# A Nanobody Against a RelE-like Toxin: Side Chains and Their Partners

The target is a putative RelE-like toxin protein from Acetobacter, and the sequence shown may be one domain of it. Toxins of the RelE family typically stop protein synthesis by cutting messenger RNA.

Target sequence: MSLYSVDMLDAAKKELAALPKTENNQIIKRLIKLQHNPHIPALALSGNLAGCYEIKLRTAGIRAVYSVDDGKMTLLVIAIGKRERKQVYKTASDRFNE

The binder is a nanobody, a single antibody domain that recognizes its target mainly through three loops, CDR1 to CDR3. Residues in both chains are numbered sequentially.

Starting nanobody: QVQLQESGGGLVQPGGSLRLSCAASGRLFGVVAASWFRQAPGKEREFVAVAILIADDTFYADSVQGRFTVSRDDAKNTVYLQMNSLKPEDTAVYYCAILELDGSRIRYRYWGQGTQVTVSA

Predicted complex (target, then binder):
């Protein structure tokens, strides 16, 4: 079973650091588990974020958007934020499609 | 600088048990998990188990689920792998590794030297 490395855009790193500790730890826990299998169809996004996936912390209303590069064996965190008004998805789309 | 020392390996008959220890020395920043990997002769290194330290959770490879248990003693900076119901297929060098969040990356930065486990009929 191949193991993916995890990397983050600098902006996503700052967004992670800004989360309360509990949510920060939950995102990192999800990323650790995703290192073993980052392609989860139920998490796949569409449209301008086709090829990306999301992590949902439903109680906190927090989303993280990531992409997967199988050639580099890398999971890249693109954006982290509240799902309110679809802000995190617009941010992720802008970063992913640059 | 961090050093990891595995111990507890040895020769055991099928169905037997062993407990591996991984003691860390040095100051660890950004540590999020400690894991066990193994490598059998002629094979690639494979994941065995992880203790997710920041969330008090664990995750196991399918081949060891239900037989192996990872645990920790924070006072001793030590992670353990309890291996029960051992099979010849579990024969390998076992390595502990520390998963670190460093800047923008989560990667296994520190590795032990390994301890041999041999399960023979």
């Amino acid at each position: 079973m191949s193991l993916y490395s995890v990397d983050m855009l600098d902006a996503a790193k700052k967004e992670l650091a800004a989360l309360p500790k509990t949510e920060n730890n939950q995102i990192i826990k999800r990323l650790i588990k995703l290192q073993h299998n980052p392609h989860i169809p139920a998490l796949a996004l569409s449209g301008n974020l086709a090829g990306c996936y999301e992590i949902k912390l439903r109680t906190a209303g927090i989303r993280a958007v990531y992409s997967v590069d199988d050639g580099k064996m890398t999971l890249l965190v693109i954006a982290i934020g509240k799902r309110e008004r679809k802000q995190v998805y617009k941010t992720a789309s802008d970063r992913f499609n640059e | 600088q961090v050093q990891l020392q595995e111990s507890g390996g040895g020769l055991v008959q099928p169905g037997g048990s062993l407990r591996l220890s991984c003691a860390a020395s040095g100051r660890l920043f950004g540590v999020v998990a400690a894991s066990w990997f193994r490598q059998a002769p002629g094979k690639e290194r494979e994941f065995v188990a992880v203790a997710i330290l920041i969330a008090d959770d664990t995750f196991y490879a399918d081949s060891v689920q239900g037989r192996f248990t990872v645990s920790r003693d924070d006072a001793k900076n030590t992670v353990y792998l309890q291996m029960n119901s051992l099979k010849p297929e579990d024969t390998a060098v076992y390595y502990c590794a520390i998963l670190e969040l460093d800047g923008s990356r989560i990667r296994y930065r520190y590795w032990g030297q390994g301890t041999q486990v041999t399960v023979s009929a």

The site combines a helical surface with a neighboring strand. On the target's helices, Ile28, Leu31 and Ile32 offer apolar surface, while Lys13, Lys29 and Lys33 bring positive charge. The strand runs through Ser5, Val6, Asp7 and Met8, and Met1 and Leu3 lie in loops. In the starting design, CDR1 and CDR2 covered the helices, while CDR3 met the strand partly through backbone hydrogen bonds.

The structures and the effects of mutations were all computed, the effects from scores of the modelled interface, and nothing was measured by experiment. Whether any of these designs binds is unknown. Each mutant was compared with the working design, meaning the best one so far.

## 1. Gly103Arg + Arg105Ser

Both mutations lay in CDR3. Gly103 only brushed the target's Lys13, and Arg105 packed against its Asp7. The mutant showed no meaningful predicted change, and the working design stayed as it was. Arg103 formed a backbone hydrogen bond to Lys13, and Ser105 still packed against Asp7. The binder's Arg107 now hydrogen-bonded Ser5 and formed a salt bridge with Asp7, while Ser104 lost its hydrogen bond to Asp7. These exchanges probably offset one another.

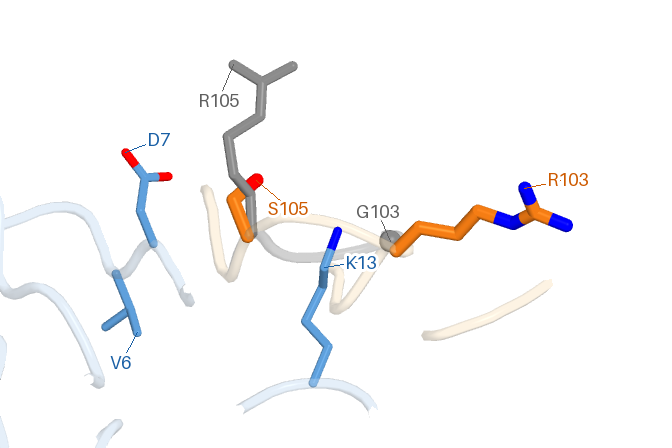
Close-up of Gly103Arg and Arg105Ser near the target's Val6, Asp7 and Lys13, with old side chains gray, new ones orange and target residues blue. Here and below, any dashes link polar atoms that lie close in one sampled model; the text goes by what most predictions agree on, which may be fewer bonds.

## 2. Ala33Gly + Ile52Tyr + Ile54Phe

Ala33, in CDR1, lightly touched the target's Ile32. In CDR2, Ile52 packed on Lys29, Ile32 and Lys33, and Ile54 packed on Asn25 and Ile28 while its backbone hydrogen-bonded Asn25. The result was a predicted loss, so none of the three was kept. Tyr52 no longer packed on Lys33, Phe54 reached Lys29 but lost the backbone hydrogen bond, and Gly33 had no steady contact. Val32 also lost its packing on Ile28 and Ile32. The larger CDR2 side chains may have disturbed their neighbors' fit, though the three mutations cannot be separated.

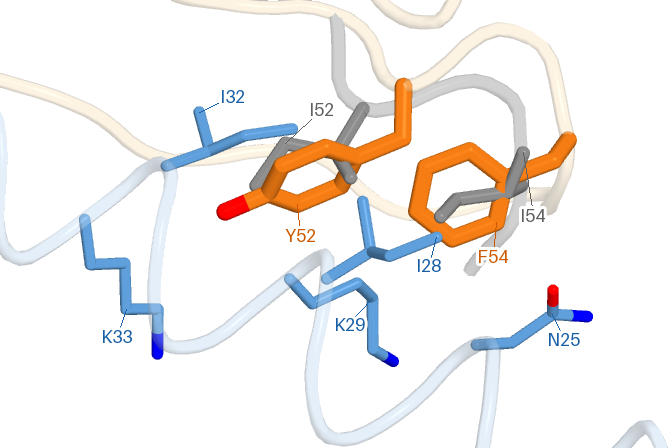
Close-up of Ile52Tyr and Ile54Phe near the target's Asn25, Ile28, Lys29, Ile32 and Lys33.

## 3. Gly103Ala + Ser104Thr

These CDR3 neighbors faced the strand and Lys13. Gly103 made only slight contact with Lys13. Ser104 hydrogen-bonded Asp7, paired backbone to backbone with Met8 and packed on Met8. The mutant brought a predicted gain, and both mutations entered the working design. Thr104 kept all of serine's contacts and also packed on Lys13, whereas Ala103 still touched that lysine lightly. Threonine's extra methyl group may have helped, but alanine's share is unknown.

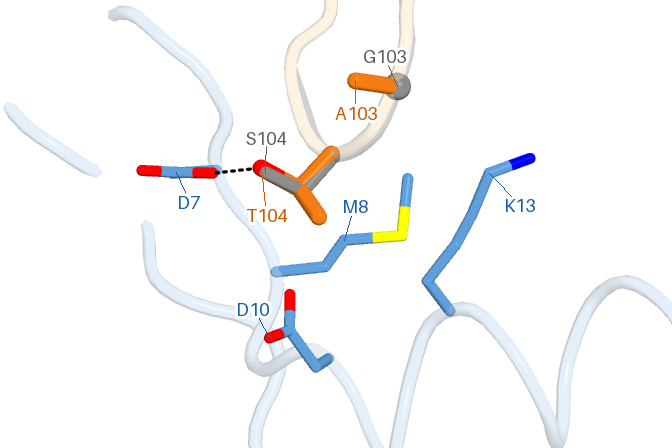
Close-up of Gly103Ala and Ser104Thr near the target's Met8, Asp7, Asp10 and Lys13.

## 4. Asp57Lys + Arg105Trp

Asp57, in CDR2, packed on the target's Lys29 and formed salt bridges with Lys29 and Lys33. Arg105, in CDR3, packed against Asp7. The mutant suffered a large predicted loss, and the working design was unchanged. The model could not place either new residue reliably, so their contacts cannot be read. A likely reason is charge: Lys57 would set a positive group against two lysines that had faced a negative one.

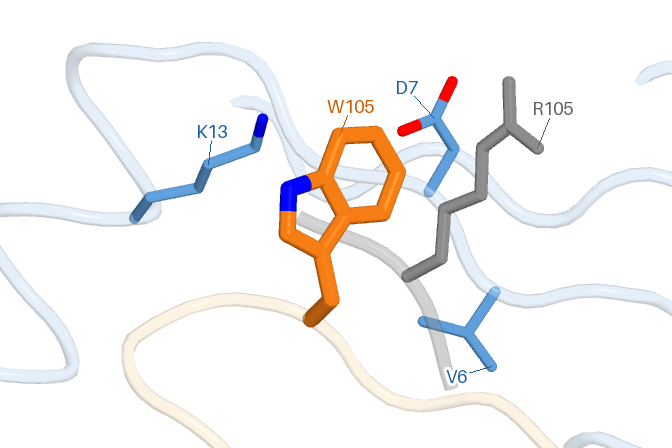
Close-up of Arg105Trp near the target's Val6, Asp7 and Lys13.

## 5. Phe59Tyr + Arg105His + Tyr108Phe

Phe59, in CDR2, packed on the target's His36. In CDR3, Arg105 packed on Asp7 and Tyr108 on Leu3. This mutant, too, was set aside, with a large predicted loss. Tyr59 and Phe108 kept their predecessors' packing, but His105 made only light contact with Val6, Asp7 and Lys13. Nearby, Thr104 lost its hydrogen bond to Asp7 and its contacts with Met8. Histidine is a smaller and less dependable positive partner for Asp7 than arginine, which may have contributed.

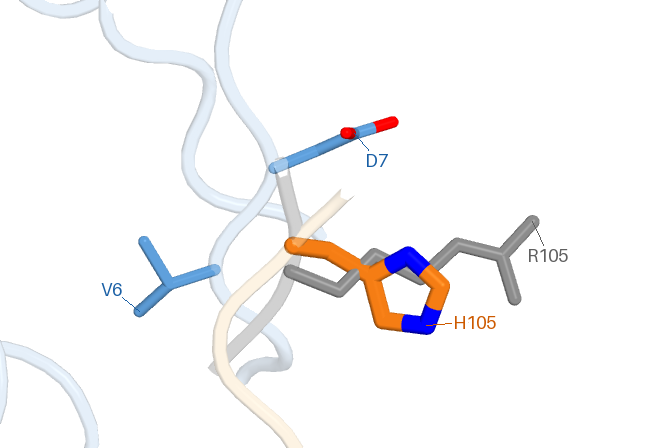
Close-up of Arg105His near the target's Val6 and Asp7.

## 6. Ile54Val + Leu99Val + Ala103Asp

Ile54 packed on the target's Asn25 and Ile28 and held Asn25 through a backbone hydrogen bond. In CDR3, Leu99 packed on Ile32, and Ala103 lightly touched Lys13. Together the mutations gave a predicted gain, and all three were carried forward. Val54 preserved the contacts of Ile54, Val99 touched Ile32 and Gln35 only lightly, and Asp103 formed a salt bridge with Lys13. Elsewhere, Ile106 gained a backbone hydrogen bond to Gln35, while Asp57 lost its salt bridge with Lys33. The new pairing of opposite charges at Lys13 is a plausible contributor, not a proven one.

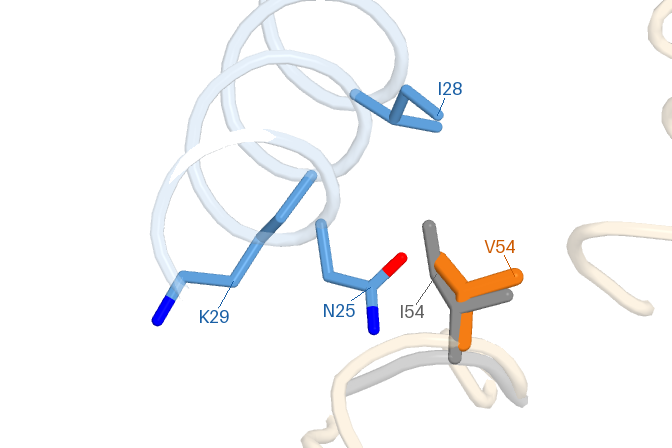
Close-up of Ile54Val near the target's Asn25, Ile28 and Lys29.

## 7. Val32Ala + Leu101Tyr

Val32, in CDR1, packed on the target's Ile28 and Ile32. Leu101, in CDR3, lightly touched Met8 and Ile28. The pair led to a predicted loss and was dropped. Tyr101 did pack on Ile28, and Arg105 gained a salt bridge with Asp7. Against this, Ala32 barely reached Ile32, and Thr104 lost its hydrogen bond to Asp7. Alanine's smaller side chain probably gave up useful apolar contact.

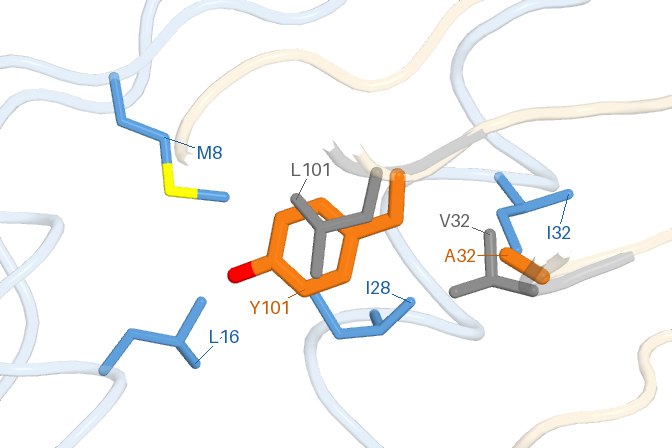
Close-up of Val32Ala and Leu101Tyr near the target's Met8, Leu16, Ile28 and Ile32.

## 8. Leu101Ile + Thr104Gly

Both positions belonged to CDR3. Leu101 lightly touched the target's Met8 and Ile28. Thr104 hydrogen-bonded Asp7, paired with the backbone of Met8, and packed on Met8 and Lys13. The computed outcome was a predicted gain, and both mutations joined the working design. Ile101 now packed on Ile28, and Asp103 added a backbone hydrogen bond to Lys13. Gly104 kept only light contacts with Val6, Asp7, Met8 and Lys13. The better apolar contact at Ile28 may have helped, but the contacts do not fully explain a gain that came with the loss of threonine's interactions.

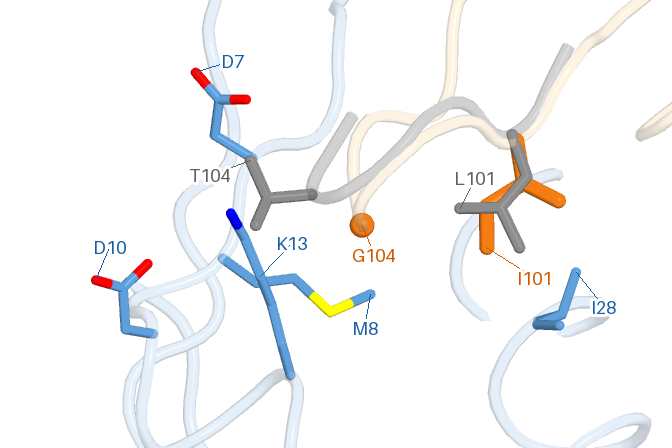
Close-up of Leu101Ile and Thr104Gly near the target's Asp7, Met8, Asp10, Lys13 and Ile28.

## 9. Asp57Phe + Asp103Ala + Ile106Asp

Asp57 packed on the target's Lys29 and bridged to Lys29 and Lys33. Asp103 held Lys13 through a salt bridge and a backbone hydrogen bond. Ile106, also in CDR3, paired with the backbone of Val6, packed on Val6 and Leu31, and made a backbone hydrogen bond to Gln35. A large predicted loss followed, and the working design stood. None of the new residues could be placed with confidence. The likely trouble was misplaced charge: two acids facing lysines were removed, and a new one was put at an apolar contact.

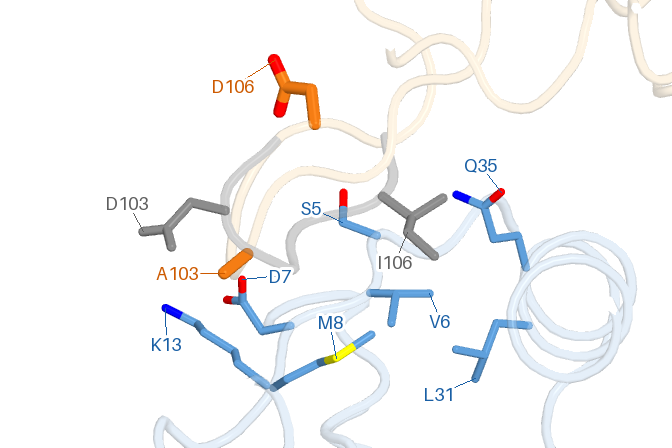
Asp103Ala and Ile106Asp, with the variant laid onto the earlier design's pose, near the target's Ser5, Val6, Asp7, Met8, Lys13, Leu31 and Gln35.

## 10. Asp57Glu + Gly104Gln

Asp57 packed on the target's Lys29 and formed salt bridges with Lys29 and Lys33. Gly104 lightly touched Val6, Asp7, Met8 and Lys13. The change brought a predicted loss, and neither mutation was retained. Glu57 reproduced every contact of Asp57, and Gln104 packed on Met8 and Lys13. At the edge, packing on Met1 passed from Phe37 to Phe47. The contacts do not account for the loss; the cost of fitting longer side chains is only a possibility.

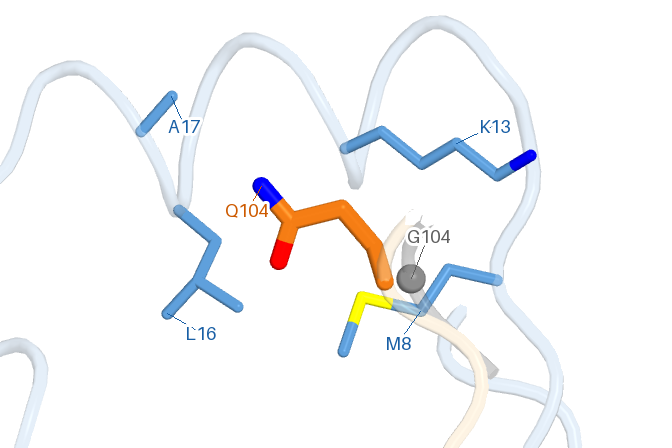
Close-up of Gly104Gln near the target's Met8, Lys13, Leu16 and Ala17.

## 11. Ala33Trp + Arg105Met

Ala33, in CDR1, packed on the target's Ile32. Arg105, in CDR3, packed on Asp7 and formed a salt bridge with it. The mutant took a large predicted loss, leaving the working design in place. Neither new side chain had a reliable modelled position. Methionine has no charge with which to answer Asp7, and this may be part of the reason, although the much larger Trp33 could equally have been responsible.

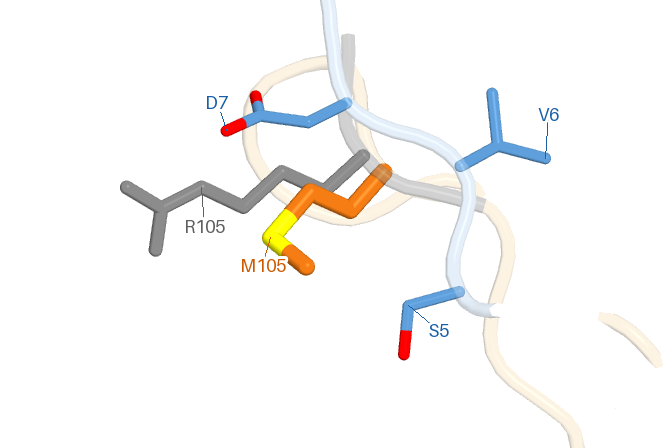
Close-up of Arg105Met near the target's Ser5, Val6 and Asp7.

## 12. Ile52Tyr + Val54Ile

These CDR2 residues lay over the target's helices. Ile52 packed on Lys29, Ile32 and Lys33. Val54 packed on Asn25 and Ile28, with a backbone hydrogen bond to Asn25. The prediction was essentially level, and the working design was kept. Tyr52 lost only the packing on Lys33, and Ile54 matched all of valine's contacts. Val99 gained packing on Ile32, while Ala55 and Asp57 lost theirs on Lys29. Small gains and losses seem to have balanced, with valine and isoleucine similar enough to serve alike at position 54.

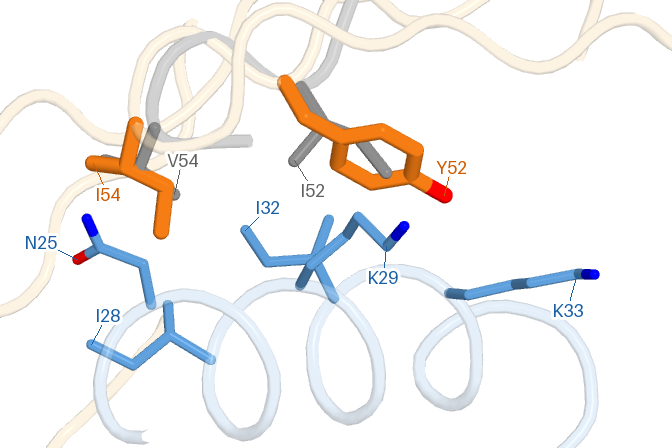
Close-up of Ile52Tyr and Val54Ile near the target's Asn25, Ile28, Lys29, Ile32 and Lys33.

## 13. Ile52Ser + Tyr108Val

Ile52 packed on the target's Lys29, Ile32 and Lys33. Tyr108, in CDR3, packed on Leu3, Gln35 and His36 and hydrogen-bonded His36. The consequence was a large predicted loss, and both mutations were discarded. Ser52 grazed only Lys29, and Val108 packed only on Leu3. Framework contacts from Phe37 to Met1 and from Trp111 to Leu3 disappeared as well. Both replacements were smaller, and valine cannot form tyrosine's side-chain hydrogen bond, so lost contact is a reasonable explanation.

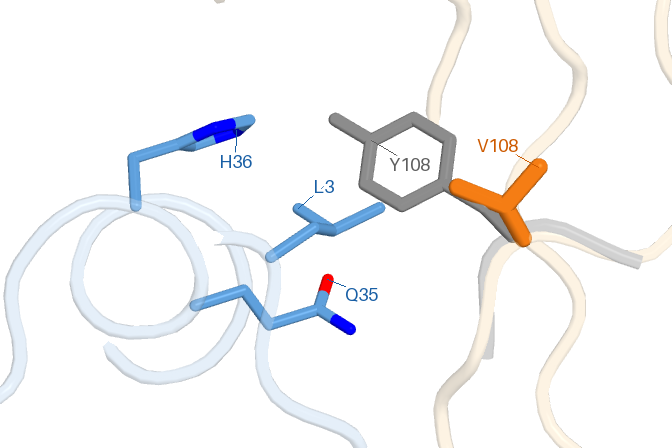
Close-up of Tyr108Val near the target's Leu3, Gln35 and His36.

## 14. Ala33Gly + Val99Leu + Gly104Phe

Ala33 packed on the target's Ile32, Val99 lightly touched Ile32 and Gln35, and Gly104 brushed Val6, Asp7, Met8 and Lys13. The mutant was rejected with a predicted loss. Leu99 packed on Ile32, and Phe104 packed on Met8, Lys13 and Leu16, but Gly33 made no steady contact. Ile101 lost its packing on Ile28, and Asp103 lost its backbone hydrogen bond to Lys13. The bulky Phe104 may have won its own contacts at the expense of its loop neighbors.

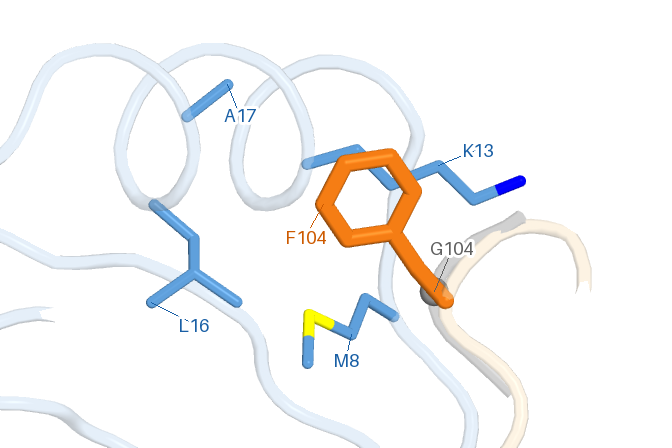
Close-up of Gly104Phe near the target's Met8, Lys13, Leu16 and Ala17.

## 15. Ile52Leu + Asp57Trp + Arg107Leu

In CDR2, Ile52 packed on the target's Lys29, Ile32 and Lys33, and Asp57 packed on Lys29 and bridged to both lysines. Arg107, in CDR3, lightly touched Ser5 and Gln35. The calculation gave a large predicted loss, and the working design did not change. Leu52 kept only Lys29, Leu107 had no steady contact, and Trp57 packed on both lysines without salt bridges. Tryptophan's size could not replace the negative charge of aspartate, which probably mattered here.

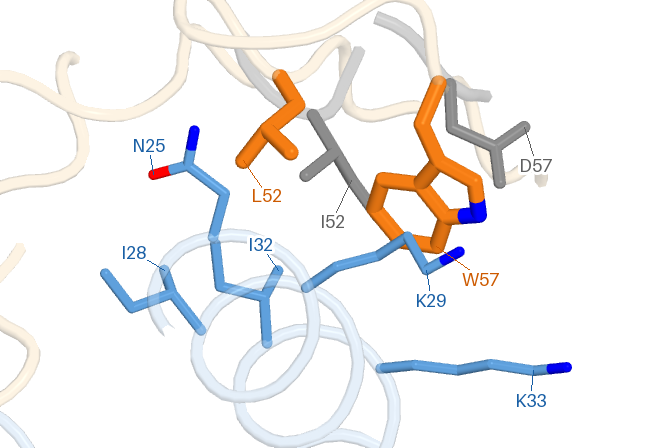
Close-up of Ile52Leu and Asp57Trp near the target's Asn25, Ile28, Lys29, Ile32 and Lys33.

## 16. Ile52Leu + Gly104Phe + Ile106Val

Ile52 packed on the target's Lys29, Ile32 and Lys33, while Gly104 made light contacts around Asp7 and Lys13. Ile106 packed on Val6 and Leu31, with backbone hydrogen bonds to Val6 and Gln35. There was a large predicted loss, and nothing was carried forward. The model gave no dependable position for any of the new residues, so the contacts cannot explain the result or divide it among the three.

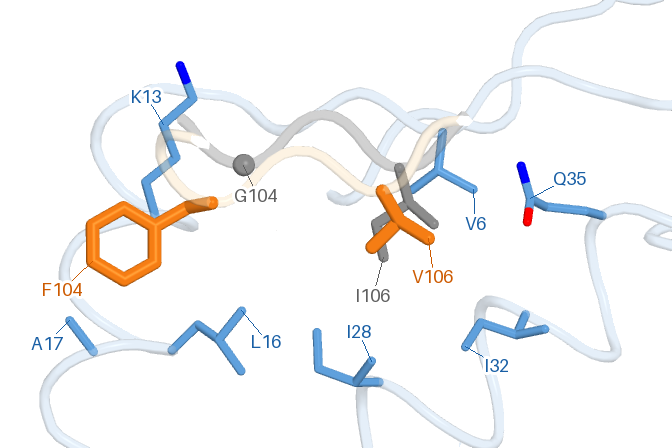
Close-up of Gly104Phe and Ile106Val near the target's Val6, Lys13, Leu16, Ala17, Ile28, Ile32 and Gln35.

## 17. Ile101Val + Tyr108Leu

Ile101 packed on the target's Ile28. Tyr108 packed on Leu3, Gln35 and His36 and hydrogen-bonded His36. The working design survived this comparison, as the mutant showed a large predicted loss. Val101 still packed on Ile28, but Leu108 retained only a light touch on Leu3. Glu44 also lost its hydrogen bond to the backbone of Met1. Leucine has neither an aromatic ring nor a hydroxyl group, so the loss of tyrosine's contacts is a likely contributor.

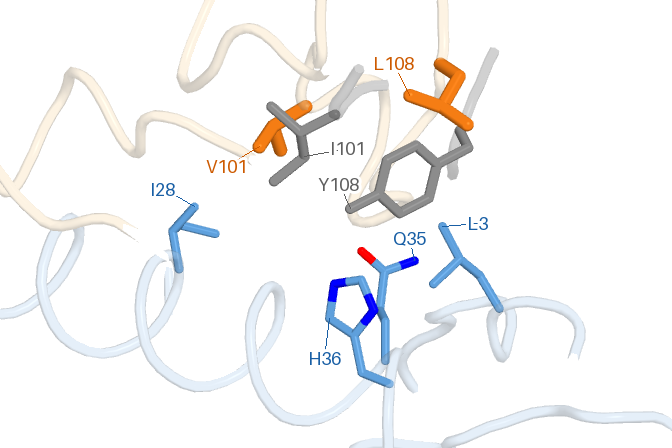
Close-up of Ile101Val and Tyr108Leu near the target's Leu3, Ile28, Gln35 and His36.

## 18. Asp103Thr + Gly104Lys

Asp103 held the target's Lys13 through a salt bridge and a backbone hydrogen bond. Gly104 lightly touched Val6, Asp7, Met8 and Lys13. Together the mutations caused a large predicted loss and were not adopted. Thr103 kept the backbone hydrogen bond but not the salt bridge, and Lys104 made the same light contacts as glycine. The change in charge is the likely reason: a negative partner for Lys13 was lost, and a positive group was added close by.

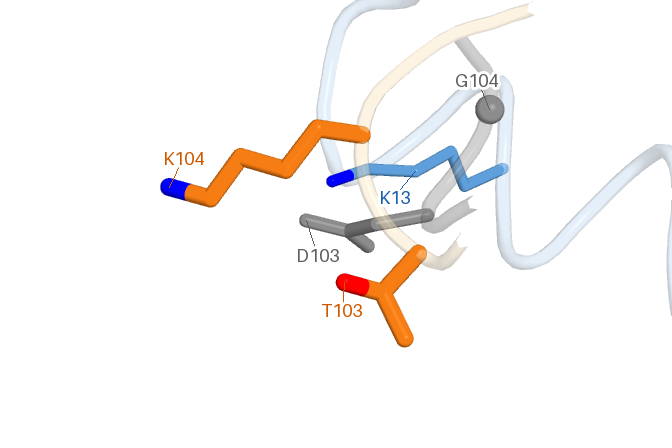
Asp103Thr and Gly104Lys near the target's Lys13, with the old binder laid onto the new pose.

## 19. Ile101Thr + Ile106Phe

Ile101 packed on the target's Ile28. Ile106 packed on Val6 and Leu31 and made backbone hydrogen bonds to Val6 and Gln35. The mutant ended in a large predicted loss, and the working design was retained. Phe106 kept both backbone hydrogen bonds and extended its packing to Ile28 and Ile32, yet Thr101 had no steady contact and Tyr108 lost its packing on Gln35. The more polar Thr101 suits apolar Ile28 poorly, but the contacts explain the size of the loss only in part.

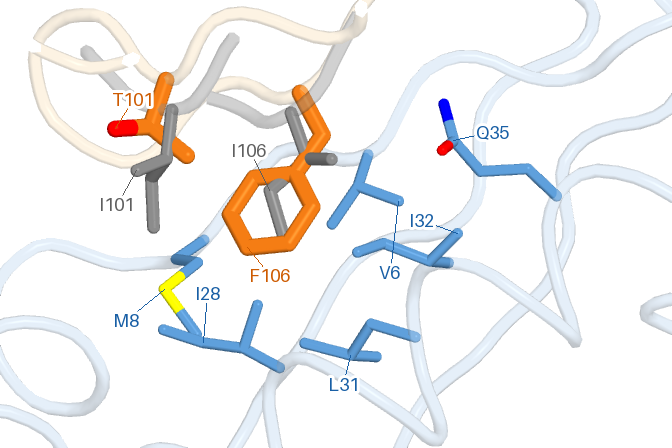
Close-up of Ile101Thr and Ile106Phe near the target's Val6, Met8, Ile28, Leu31, Ile32 and Gln35.

## The final design

The best design overall was the working design established by Leu101Ile + Thr104Gly. Relative to the start, it carried Ile54Val, Leu99Val, Leu101Ile, Gly103Asp and Ser104Gly, and it showed a large predicted gain.

Final nanobody: QVQLQESGGGLVQPGGSLRLSCAASGRLFGVVAASWFRQAPGKEREFVAVAILVADDTFYADSVQGRFTVSRDDAKNTVYLQMNSLKPEDTAVYYCAIVEIDDGRIRYRYWGQGTQVTVSA

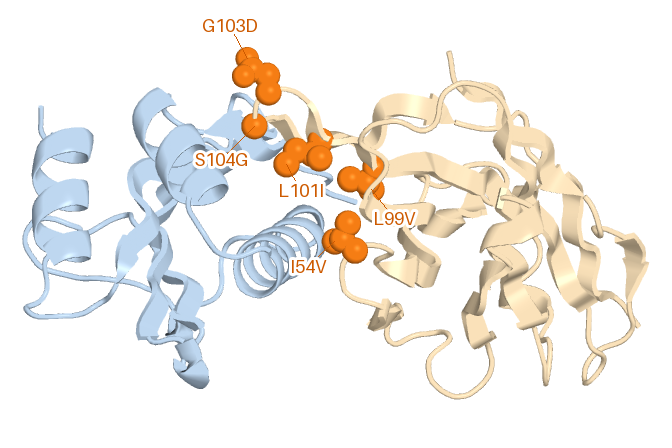
The whole final complex, with the target pale blue, the binder pale orange and the side chains that differ from the start shown as orange spheres.

## What this target wants from a binder

Every mutant combined at least two mutations, so these lessons describe what the predictions favor, not the proven effect of any single residue.

The target's lysines favor acidic partners. Asp57 faced Lys29 and Lys33, and every mutant that replaced it fared worse, even the one with glutamate, which kept the same contacts. Asp103 arrived with a predicted gain and paired with Lys13; both mutants that removed it lost heavily. Positive charge near these lysines looks unwise, although Gly103Arg was neutral alongside Arg105Ser. Across from Asp7, arginine at position 105 is the favored choice, with the caution that serine was tolerated in that same early pair.

The target's helices favor fitted apolar side chains. Val32 and Ala33 in CDR1 and Ile101 in CDR3 covered Ile28 and Ile32, and replacing them in the working design brought losses. Position 54 accepted valine or isoleucine, while phenylalanine appeared in a losing mutant. Ile52 is the safest choice at its position: tyrosine was neutral in one pairing, but serine and leucine appeared only in large losses.

Along the strand, Ile106 combined backbone hydrogen bonds with apolar packing, and aspartate, valine and phenylalanine there all accompanied large losses. Tyr108 offered both an aromatic ring and a hydrogen bond to His36, and no replacement held up. Position 104 is subtler. Threonine came with an early gain, but once glycine was in place, every larger residue tried there accompanied a loss.

The predictions therefore favor acids facing the lysines, arginine by Asp7, compact apolar residues over the helices, and tyrosine near His36. They argue against reversed charges, and against adding bulk merely to gain contacts, since several mutants gained packing and still ranked lower.